The target is RadB, a DNA repair and recombination protein from Halobacterium salinarum. The site is a β-strand and its flanking helices, where hydrophobic side chains lie alongside several acidic ones.

Target sequence: MREDDTHLPTGCGALDELLGGGVERGTVTQLYGPPAAGKTNVALTTAVTTAAAGGLAVYVDTEGLSLARFQQLLEARATDPEAASANVIVSDAHDFDEQAQAVRDTADFADRADLIVVDSVTGFYRLARGGDDTTGDALRQVADQITHLLSLARKHDLAVVVTNQVFTDVDNDSDRARPLGGHTLAHWTGTVLRLDRFRGGTRRATLEKHRAKPDGEHAQFQITDGGIDAASADDY

Starting minibinder, 81 residues: MKIKRELKKLGYPRVYLIPPIKKKENLTFKLIVKKEGGKEPFIVEVKAKKVSDNKKRLSFFLDGKQILKIKEIPKEDVFEL

In silico complex, binder last:
Amino acid sequence: MREDDTHLPTGCGALDELLGGGVERGTVTQLYGPPAAGKTNVALTTAVTTAAAGGLAVYVDTEGLSLARFQQLLEARATDPEAASANVIVSDAHDFDEQAQAVRDTADFADRADLIVVDSVTGFYRLARGGDDTTGDALRQVADQITHLLSLARKHDLAVVVTNQVFTDVDNDSDRARPLGGHTLAHWTGTVLRLDRFRGGTRRATLEKHRAKPDGEHAQFQITDGGIDAASADDY
Amino acid sequence: MKIKRELKKLGYPRVYLIPPIKKKENLTFKLIVKKEGGKEPFIVEVKAKKVSDNKKRLSFFLDGKQILKIKEIPKEDVFEL
């Protein structure tokens, strides 16, 4: 039980090493970062890697998942892409109410699932704010979704990955992008990974919270036709 | 949206996609559907047939019986539930 069964590989050895073996079962892993930092590619490659190994991945999509990208990853990473594709279940959501329902409904698969992905838990956050909701109410609902997912992860020993957007502090002196929901959402996520994009297309993942590893460690990766791979920095 | 709305009218408000692998002019793929309040999944086979360069026709089969037909849908909407 404690050997390799406690983590799901992301499909990128550098990220797996950073994470202590991969995405940990029994907790929620948050990936956050600005647009194009690689959040969806990390989440999607993890799901495809799980499916290719015969595990079941449930993917809640608020971002308009590219099925062409998904198929590309399955073809690149699975010995039998059609069999692996049958191990993926996609639930899309077009507004915040649909997102909340989709997250609740992942319980229907929890007995069999190895991985639940929600990409993104904050995808509709701004639209929820625009109604008669306050920022606090929308944030509380997102936190409720994450605690529901954490409960499933602990009860069924499955891994959860959530992606989160960033906002820029209105005080431009900071310039540092911060995860939406801040400490409130971080409280419920046992692992927090920040993703950044650099010139030349290289991405960096920085471990900001982990049950067993110090914060501040990082790894580089790149986006490829096969998903995510160790960065070309290893070539230098 | 159109696919999910039509299936909801038939009593299947909870719809999930099993992504297809092969891209062909005429494509078959599967949906998992559930009745409101029900736990039992049903498999709906969807056959997508080319109508024009940018339009598809979808036929939906449960246990081999056609339960829904969408005569024309934009190609980009085929997998948008």
């Amino acid at each position: 039980m404690r050997e390799d069964d406690t983590h799901l590989p992301t499909g990128c050895g550098a990220l797996d090493e950073l994470l202590g073996g991969g995405v940990e079962r029994g907790t929620v892993t948050q990936l956050y970062g600005p647009p194009a930092a690689g959040k969806t590619n990390v989440a999607l490659t993890t799901a495809v890697t799980t499916a290719a190994a015969g595990g079941l991945a449930v993917y809640v999509d608020t971002e308009g998942l590219s099925l062409a990208r998904f198929q590309q990853l399955l073809e690149a990473r699975a010995t039998d892409p059609e069999a692996a594709s049958a191990n993926v279940i996609v639930s899309d959501a077009h507004d915040f109410d649909e997102q909340a329902q989709a997250v609740r409904d992942t319980a229907d698969f929890a007995d069999r699932a190895d991985l639940i992905v929600v990409d993104s838990v904050t995808g509709f956050y701004r639209l929820a704010r625009g109604g008669d909701d306050t920022t606090g109410d929308a944030l509380r609902q997102v936190a409720d979704q994450i605690t529901h997912l954490l409960s499933l992860a602990r009860k069924h020993d499955l891994a959860v990955v959530v992606t989160n957007q960033v906002f820029t502090d209105v005080d431009n002196d900071s310039d540092r992008a911060r995860p939406l929901g801040g400490h409130t959402l971080a409280h419920w996520t046992g692992t927090v990974l920040r993703l950044d994009r650099f010139r030349g297309g290289t991405r960096r993942a920085t471990l900001e919270k982990h049950r067993a590893k110090p914060d501040g460690e990082h790894a580089q990766f790149q986006i490829t036709d096969g998903g995510i791979d160790a960065a070309s920095a290893d070539d230098y | 949206m159109k696919i999910k709305r039509e299936l909801k009218k038939l009593g299947y408000p909870r719809v999930y996609l099993i992504p297809p692998i092969k891209k062909k002019e005429n494509l078959t793929f599967k949906l998992i559907v559930k009745k409101e309040g029900g736990k039992e999944p049903f498999i709906v086979e969807v056959k997508a047939k080319k109508v024009s360069d940018n339009k598809k026709r979808l036929s939906f089969f449960l246990d081999g019986k056609q339960i829904l037909k969408i005569k024309e849908i934009p190609k980009e909407d085929v997998f948008e539930l």

All structures and binding outcomes described here come from computation rather than experiment. Each round makes one or more replacements in the best binder so far, the incumbent, and is judged against it. Replacements are carried forward only where stated.

Round 1 introduces p.Lys4His + p.Ile21Asn, and predicted affinity is far lower. In the incumbent, Lys4 on the binder's first helix forms salt bridges with target Asp92 and Glu98, while binder loop residue Ile21 rests against target Leu74, Pro81, Glu82 and Ser85. The variant cannot be placed reliably on the target. Loss of positive charge, loss of nonpolar surface or both could be responsible.

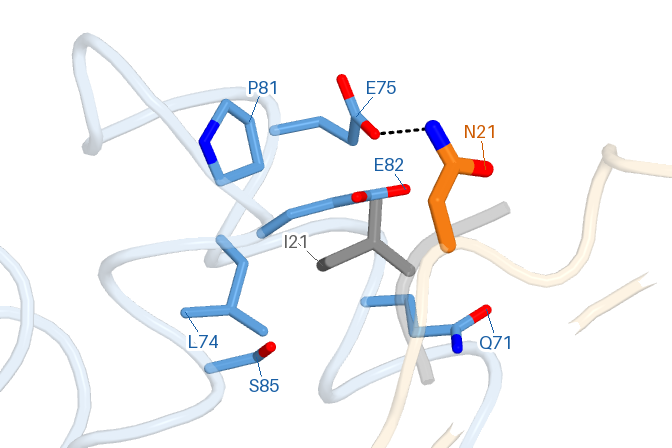
Close-up of p.Ile21Asn near target Leu74, Pro81, Glu82 and Ser85, with the old side chain gray, the new one orange and target residues blue. Here and below, any dashes link polar atoms that lie close in one sampled model; the text follows the consensus of the predictions, so the two can differ.

In round 2, p.Phe79Val is predicted to weaken binding greatly. The binder's loop phenylalanine lies against target Leu67, which the shorter valine scarcely reaches, and the salt bridge from binder Lys4 to target Glu98 also disappears. A large side chain here may help seat the rest of the binder.

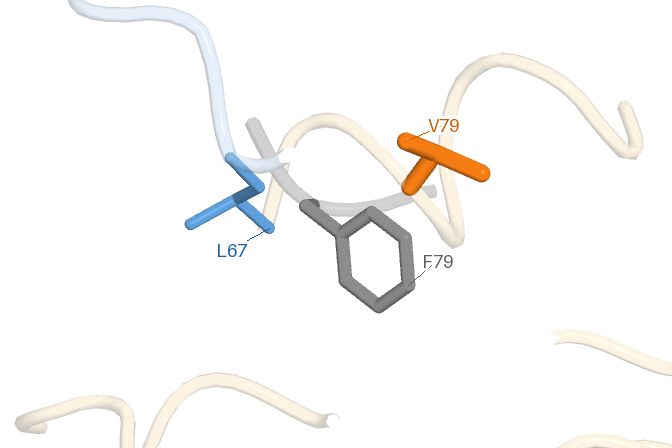
The p.Phe79Val replacement beside target Leu67.

Round 3, p.Leu81Asn, is expected to hurt, though with some doubt. The binder's C-terminal leucine hydrogen-bonds through its backbone to target Asp92 and His94. Asparagine bonds to and rests against that histidine but gives up the aspartate, and binder Met1 loses its own contact with target His94.

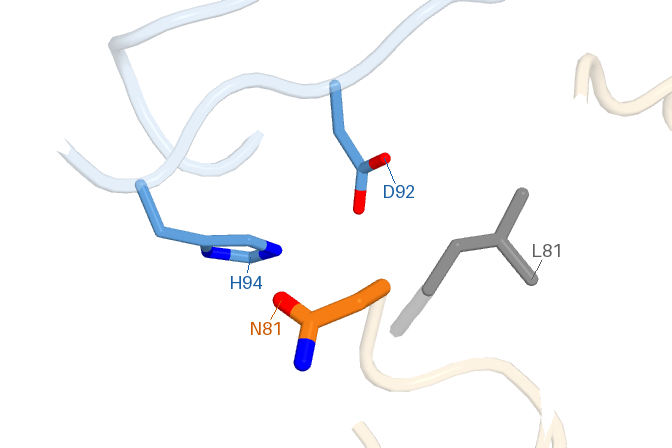
The p.Leu81Asn replacement with target Asp92 and His94.

Round 4 combines p.Arg14Asn + p.Leu17Ser and is predicted to destabilize the complex severely. Both positions lie on the binder's first strand. Arginine's salt bridges to target Asp105 and Asp108 give way to hydrogen bonds with target Gln101 and Asp105, while serine preserves the backbone pairing with target Val90. Lost charge complementarity is a plausible cause, but serine could also make the strand less stable.

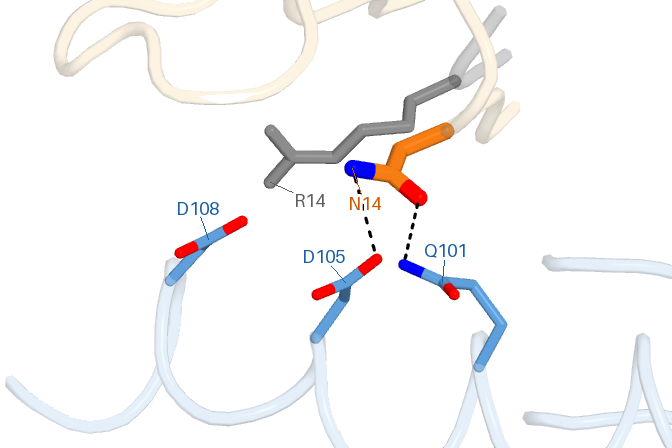
View of p.Arg14Asn with target Gln101, Asp105 and Asp108.

With p.Leu81Asp in round 5, predicted affinity is lower. The binder's terminus loses its backbone hydrogen bonds to target Asp92 and His94 and only grazes target Ala68. The added negative charge may be unwelcome near the acidic end of the target strand.

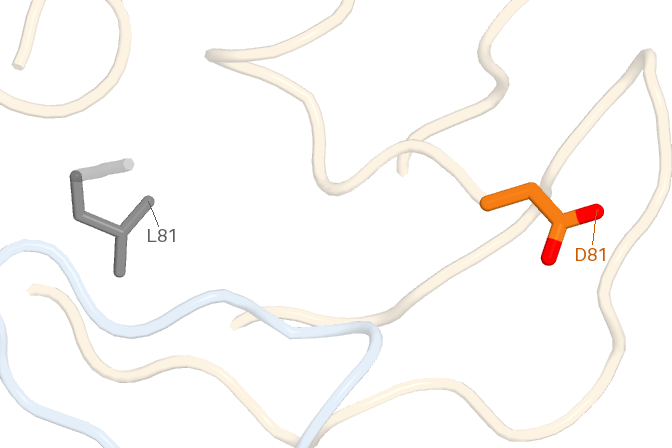
The p.Leu81Asp replacement, with the old binder laid onto the new pose and no target residue near enough to draw.

Round 6 tests p.Tyr16Gln, which leaves predicted affinity about the same. On the binder's first strand, glutamine retains tyrosine's contacts with target Ile89, Ser91 and Phe109 and adds a hydrogen bond to the serine. The aromatic ring therefore appears replaceable.

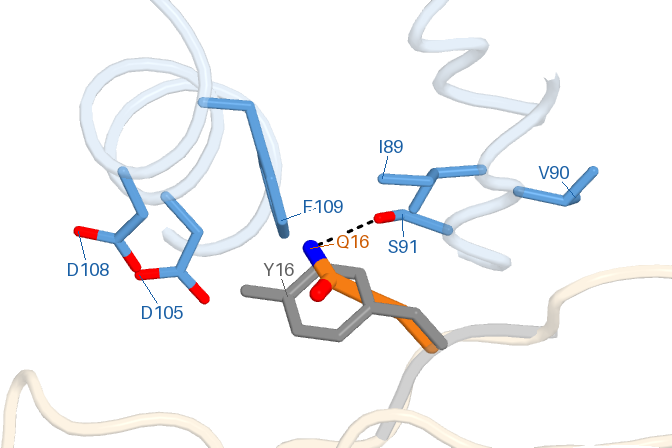
Close-up of p.Tyr16Gln with target Ile89, Ser91 and Phe109.

In round 7, p.Pro20Ser is expected to make little difference. This binder loop residue bonds to target Gln71 through its backbone, which serine can also do. Binder Met1 and Lys4 lose some contacts, while binder Pro19 gains one with target Leu74.

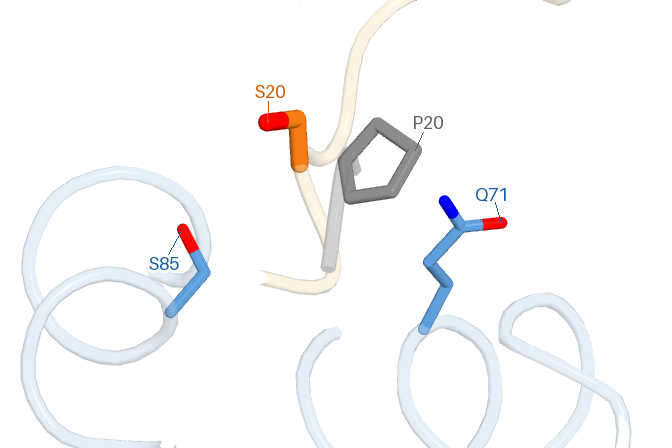
The p.Pro20Ser replacement near target Gln71 and Ser85.

Round 8 makes p.Pro19Leu, which is predicted to weaken binding. Just past the binder's first strand, proline fits against target Phe70, Val88 and Val90, and its backbone bonds to target Ser85. Leucine reaches target Leu67 but loses target Val88 and Ser85. The compact, rigid ring seems to suit this patch better than extra hydrophobic bulk.

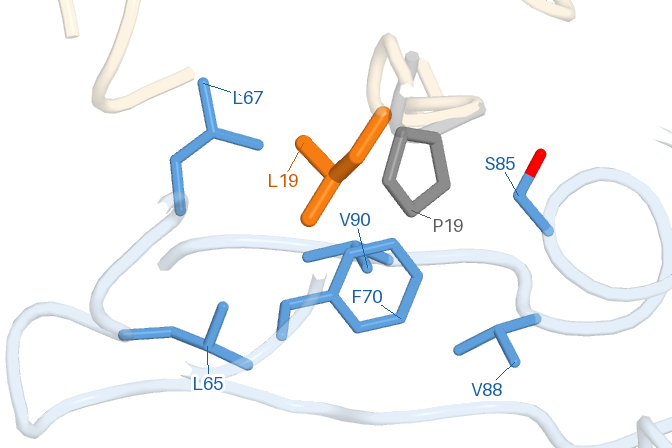
View of p.Pro19Leu among target Leu67, Phe70, Ser85, Val88 and Val90.

For round 9, p.Ile21Tyr + p.Leu81Glu, predicted affinity is far lower. No dependable bound arrangement emerges, so new contacts cannot be assigned. Tyrosine may crowd the space that isoleucine occupies by target Leu74 and Pro81, and glutamate makes the binder's terminus more acidic, as in round 5. Their effects cannot be separated.

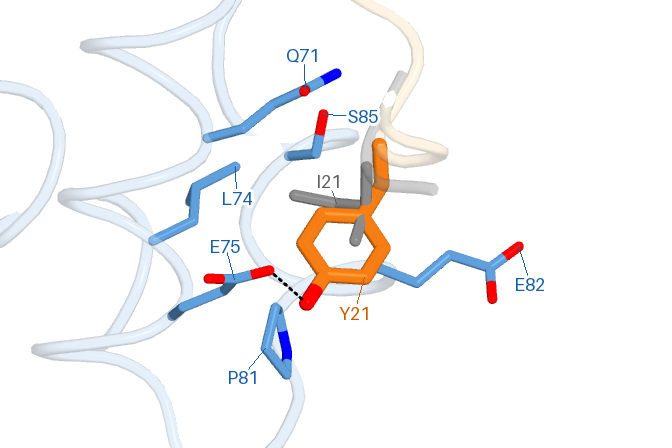
The p.Ile21Tyr replacement with target Leu74, Pro81, Glu82 and Ser85.

Round 10 pairs p.Tyr16His + p.Lys23Glu and is predicted to strengthen binding, so this variant becomes the incumbent. Histidine keeps the contacts with target Ile89 and Phe109, adds target Asp105 and hydrogen-bonds to target Ser91. In the binder's loop, lysine lies against target Ala68 and Gln71, whereas glutamate only brushes the latter. Neither replacement is isolated, and the new hydrogen bond is unlikely to be the whole explanation, since glutamine also forms it in round 6.

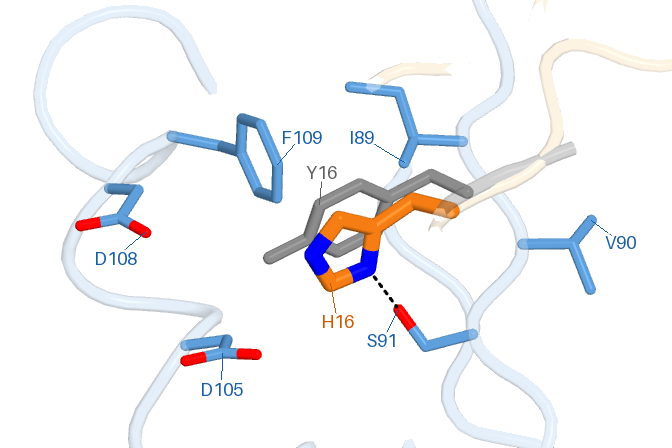
Close-up of p.Tyr16His with target Ile89, Ser91, Asp105 and Phe109.

Round 11, p.Lys22Leu + p.Glu23Leu, is expected neither to help nor to hurt. Both binder loop residues start with only glancing contact near target Gln71. A backbone hydrogen bond to that glutamine passes from binder Pro20 to Leu22, and binder Leu23 stays peripheral. The leucines apparently find little surface to cover.

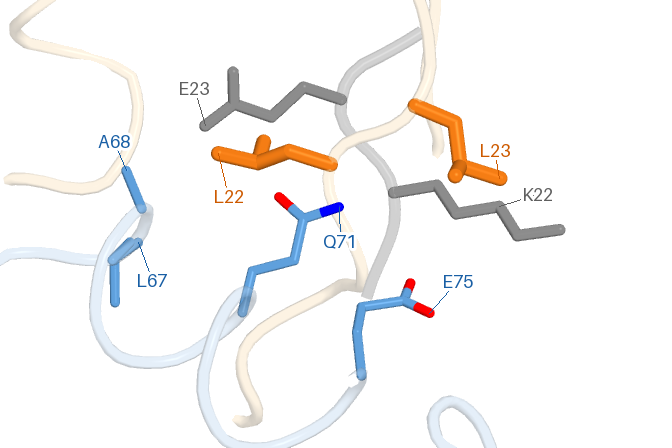
View of p.Lys22Leu + p.Glu23Leu with target Leu67, Ala68, Gln71 and Glu75.

In round 12, p.Lys22Ser + p.Phe79Ser is predicted to destabilize the complex. Binder position 22 remains marginal, and binder Ser79 still meets target Leu67, but binder Pro19 loses target Phe70. Removal of the phenyl ring is the likelier cause given round 2, although this pair does not establish it.

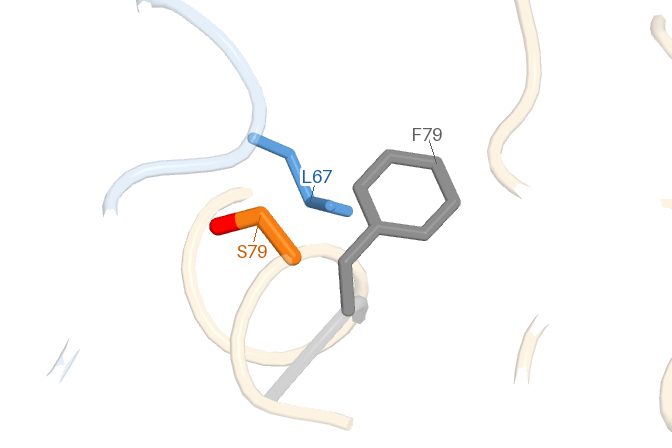
The p.Phe79Ser replacement beside target Leu67.

Round 13 introduces p.Lys4Arg, and predicted affinity is essentially unchanged. From the binder's helix, arginine reproduces lysine's hydrogen bond to the backbone of target Asp92 and its salt bridge with target Glu98. Either long, positively charged side chain seems to serve.

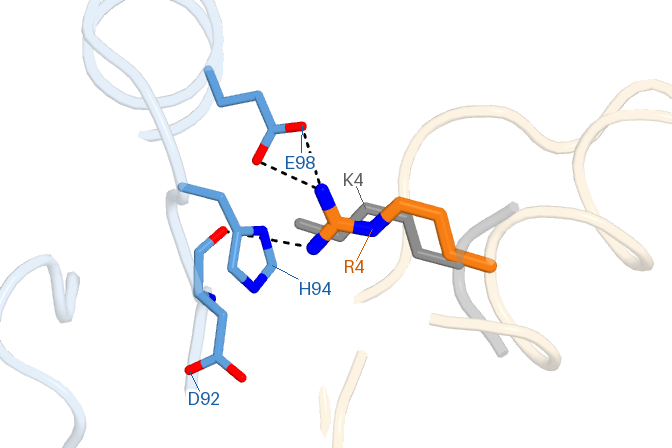
Close-up of p.Lys4Arg with target Asp92, His94 and Glu98.

The round 14 pair, p.Arg14Leu + p.Leu17Trp, is expected to hurt greatly. In the incumbent, binder Arg14 forms a salt bridge with target Asp105, and binder Leu17 pairs with the backbone of target Val90. The variant's position on the target is too uncertain to interpret. As in round 4, the charge is removed while a second strand residue changes, so tryptophan's bulk may share the blame.

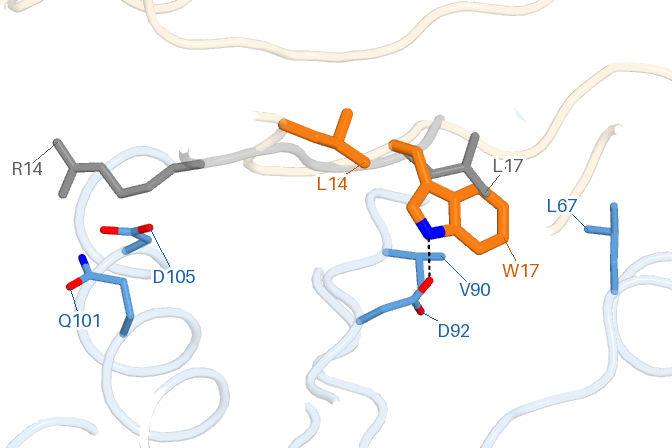
View of p.Arg14Leu + p.Leu17Trp with target Leu67, Val90, Asp92, Gln101 and Asp105.

Round 15 tests p.Glu23Ser, with no clear change in predicted affinity. Glutamate's faint contact with target Gln71 gives way to no persistent contact at all. This suggests that the gain in round 10 does not depend on a negative charge at binder position 23.

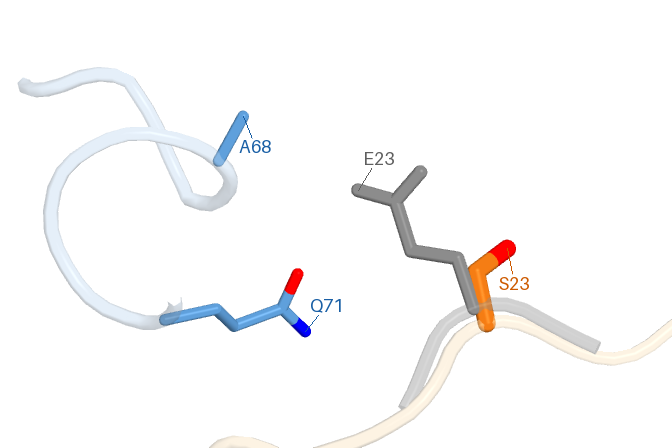
The p.Glu23Ser replacement near target Ala68 and Gln71.

In round 16, p.Pro41Leu is predicted to stabilize the complex and is carried forward. Proline in this binder loop makes no lasting contact with the target, whereas leucine reaches target Asp108 and Phe109. The longer nonpolar side chain probably extends the patch that binder His16 and Ile32 form around the same phenylalanine.

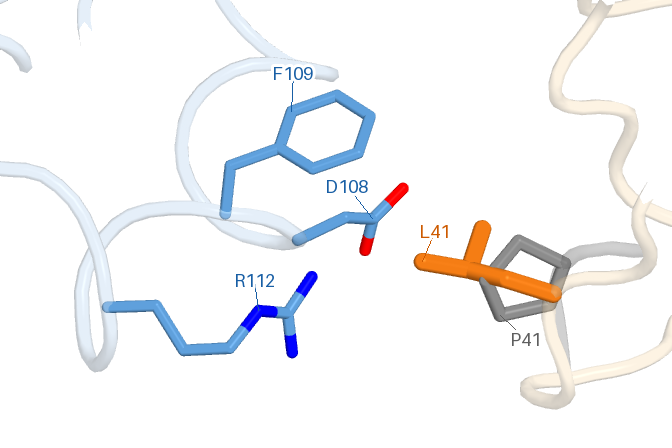
Close-up of p.Pro41Leu with target Asp108, Phe109 and Arg112.

With p.Pro13Lys + p.His16Tyr in round 17, predicted affinity is lower. Binder loop position 13 has no regular target contact before or after. Tyrosine trades histidine's hydrogen bond to target Ser91 for bonds to target Asp108 and the Asp105 backbone, while binder Leu41 loses target Asp108. A preference for histidine would agree with round 10, but removing the proline could also loosen the binder's loop.

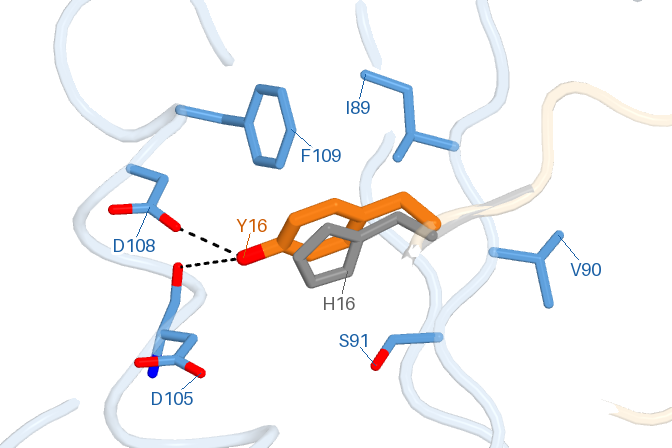
The p.His16Tyr replacement with target Ser91, Asp105, Asp108 and Phe109.

Round 18 makes p.Ile21Ala, and predicted affinity is higher, giving a new incumbent. Alanine keeps target Pro81 and Glu82 but gives up target Gln71 and Leu74, and its backbone now bonds to target Ser85. Binder Pro20 also gains contact with target Leu67. The smaller side chain may let the loop settle more favorably against the target helices.

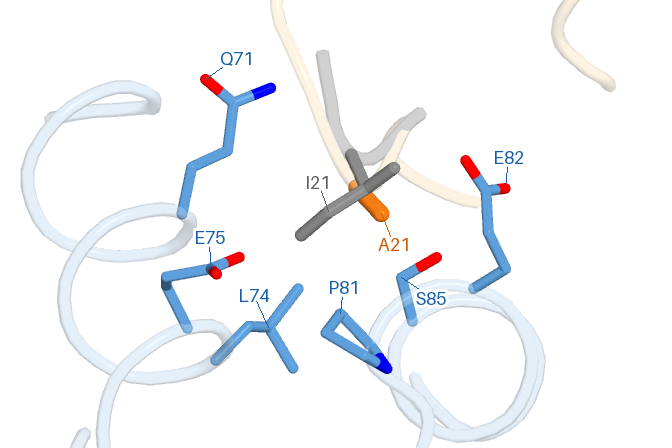
View of p.Ile21Ala among target Gln71, Leu74, Pro81, Glu82 and Ser85.

Round 19 combines p.Pro19Thr + p.Phe79Val and is predicted to weaken binding. Threonine adds hydrogen bonds to the backbone of target Ser85 and Val88 but loses proline's contacts with target Phe70 and Val90. Valine still touches target Leu67. Since this valine is unfavorable alone in round 2, the threonine's share of the loss is uncertain.

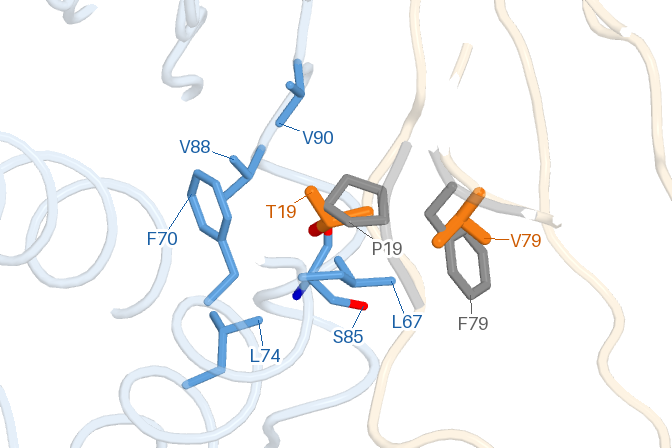
Close-up of p.Pro19Thr + p.Phe79Val with target Leu67, Phe70, Ser85, Val88 and Val90.

The best design overall is the round 18 incumbent, which carries p.Tyr16His + p.Ile21Ala + p.Lys23Glu + p.Pro41Leu. Its predicted affinity is far higher than that of the starting binder, and its interface is modelled with confidence.

Final sequence: MKIKRELKKLGYPRVHLIPPAKEKENLTFKLIVKKEGGKELFIVEVKAKKVSDNKKRLSFFLDGKQILKIKEIPKEDVFEL

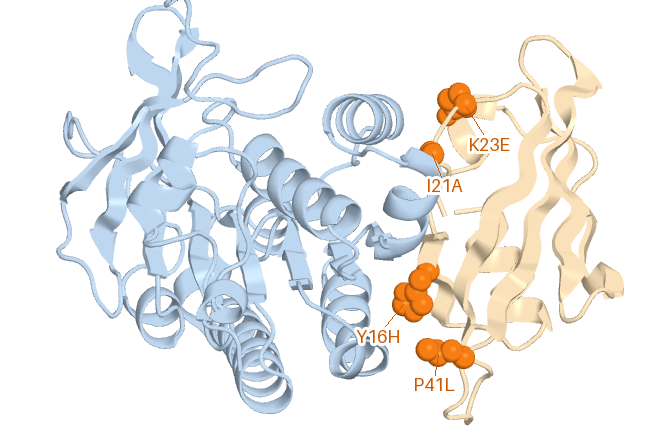
The whole final complex, with the target pale blue, the binder pale orange and side chains that differ from the start as orange spheres.

Against this target, the predictions favor a binder whose first strand pairs with target Val90 through the backbone of binder residue 17, with nonpolar contacts on either side. On one side, they favor binder Pro19 against target Phe70, Val88 and Val90, and the large ring of binder Phe79 against target Leu67. On the other, binder Leu41 joins binder Ile32 and His16 around target Phe109, although the preference for histidine rests on paired replacements. At binder position 21, small alanine is preferred to isoleucine.

The favored designs also meet the target's acidic residues with positive charge: lysine or arginine at binder position 4 near target Asp92 and Glu98, binder Arg14 at target Asp105, and binder Lys34, which is never varied, at target Asp108. Binder positions 20, 22 and 23 tolerate some variation. The predictions argue against shrinking binder Phe79, putting leucine at binder position 19 or placing an acidic side chain at the binder's C-terminus. They also caution against removing the charge at binder position 4 or 14, though each such loss is tested only alongside another replacement.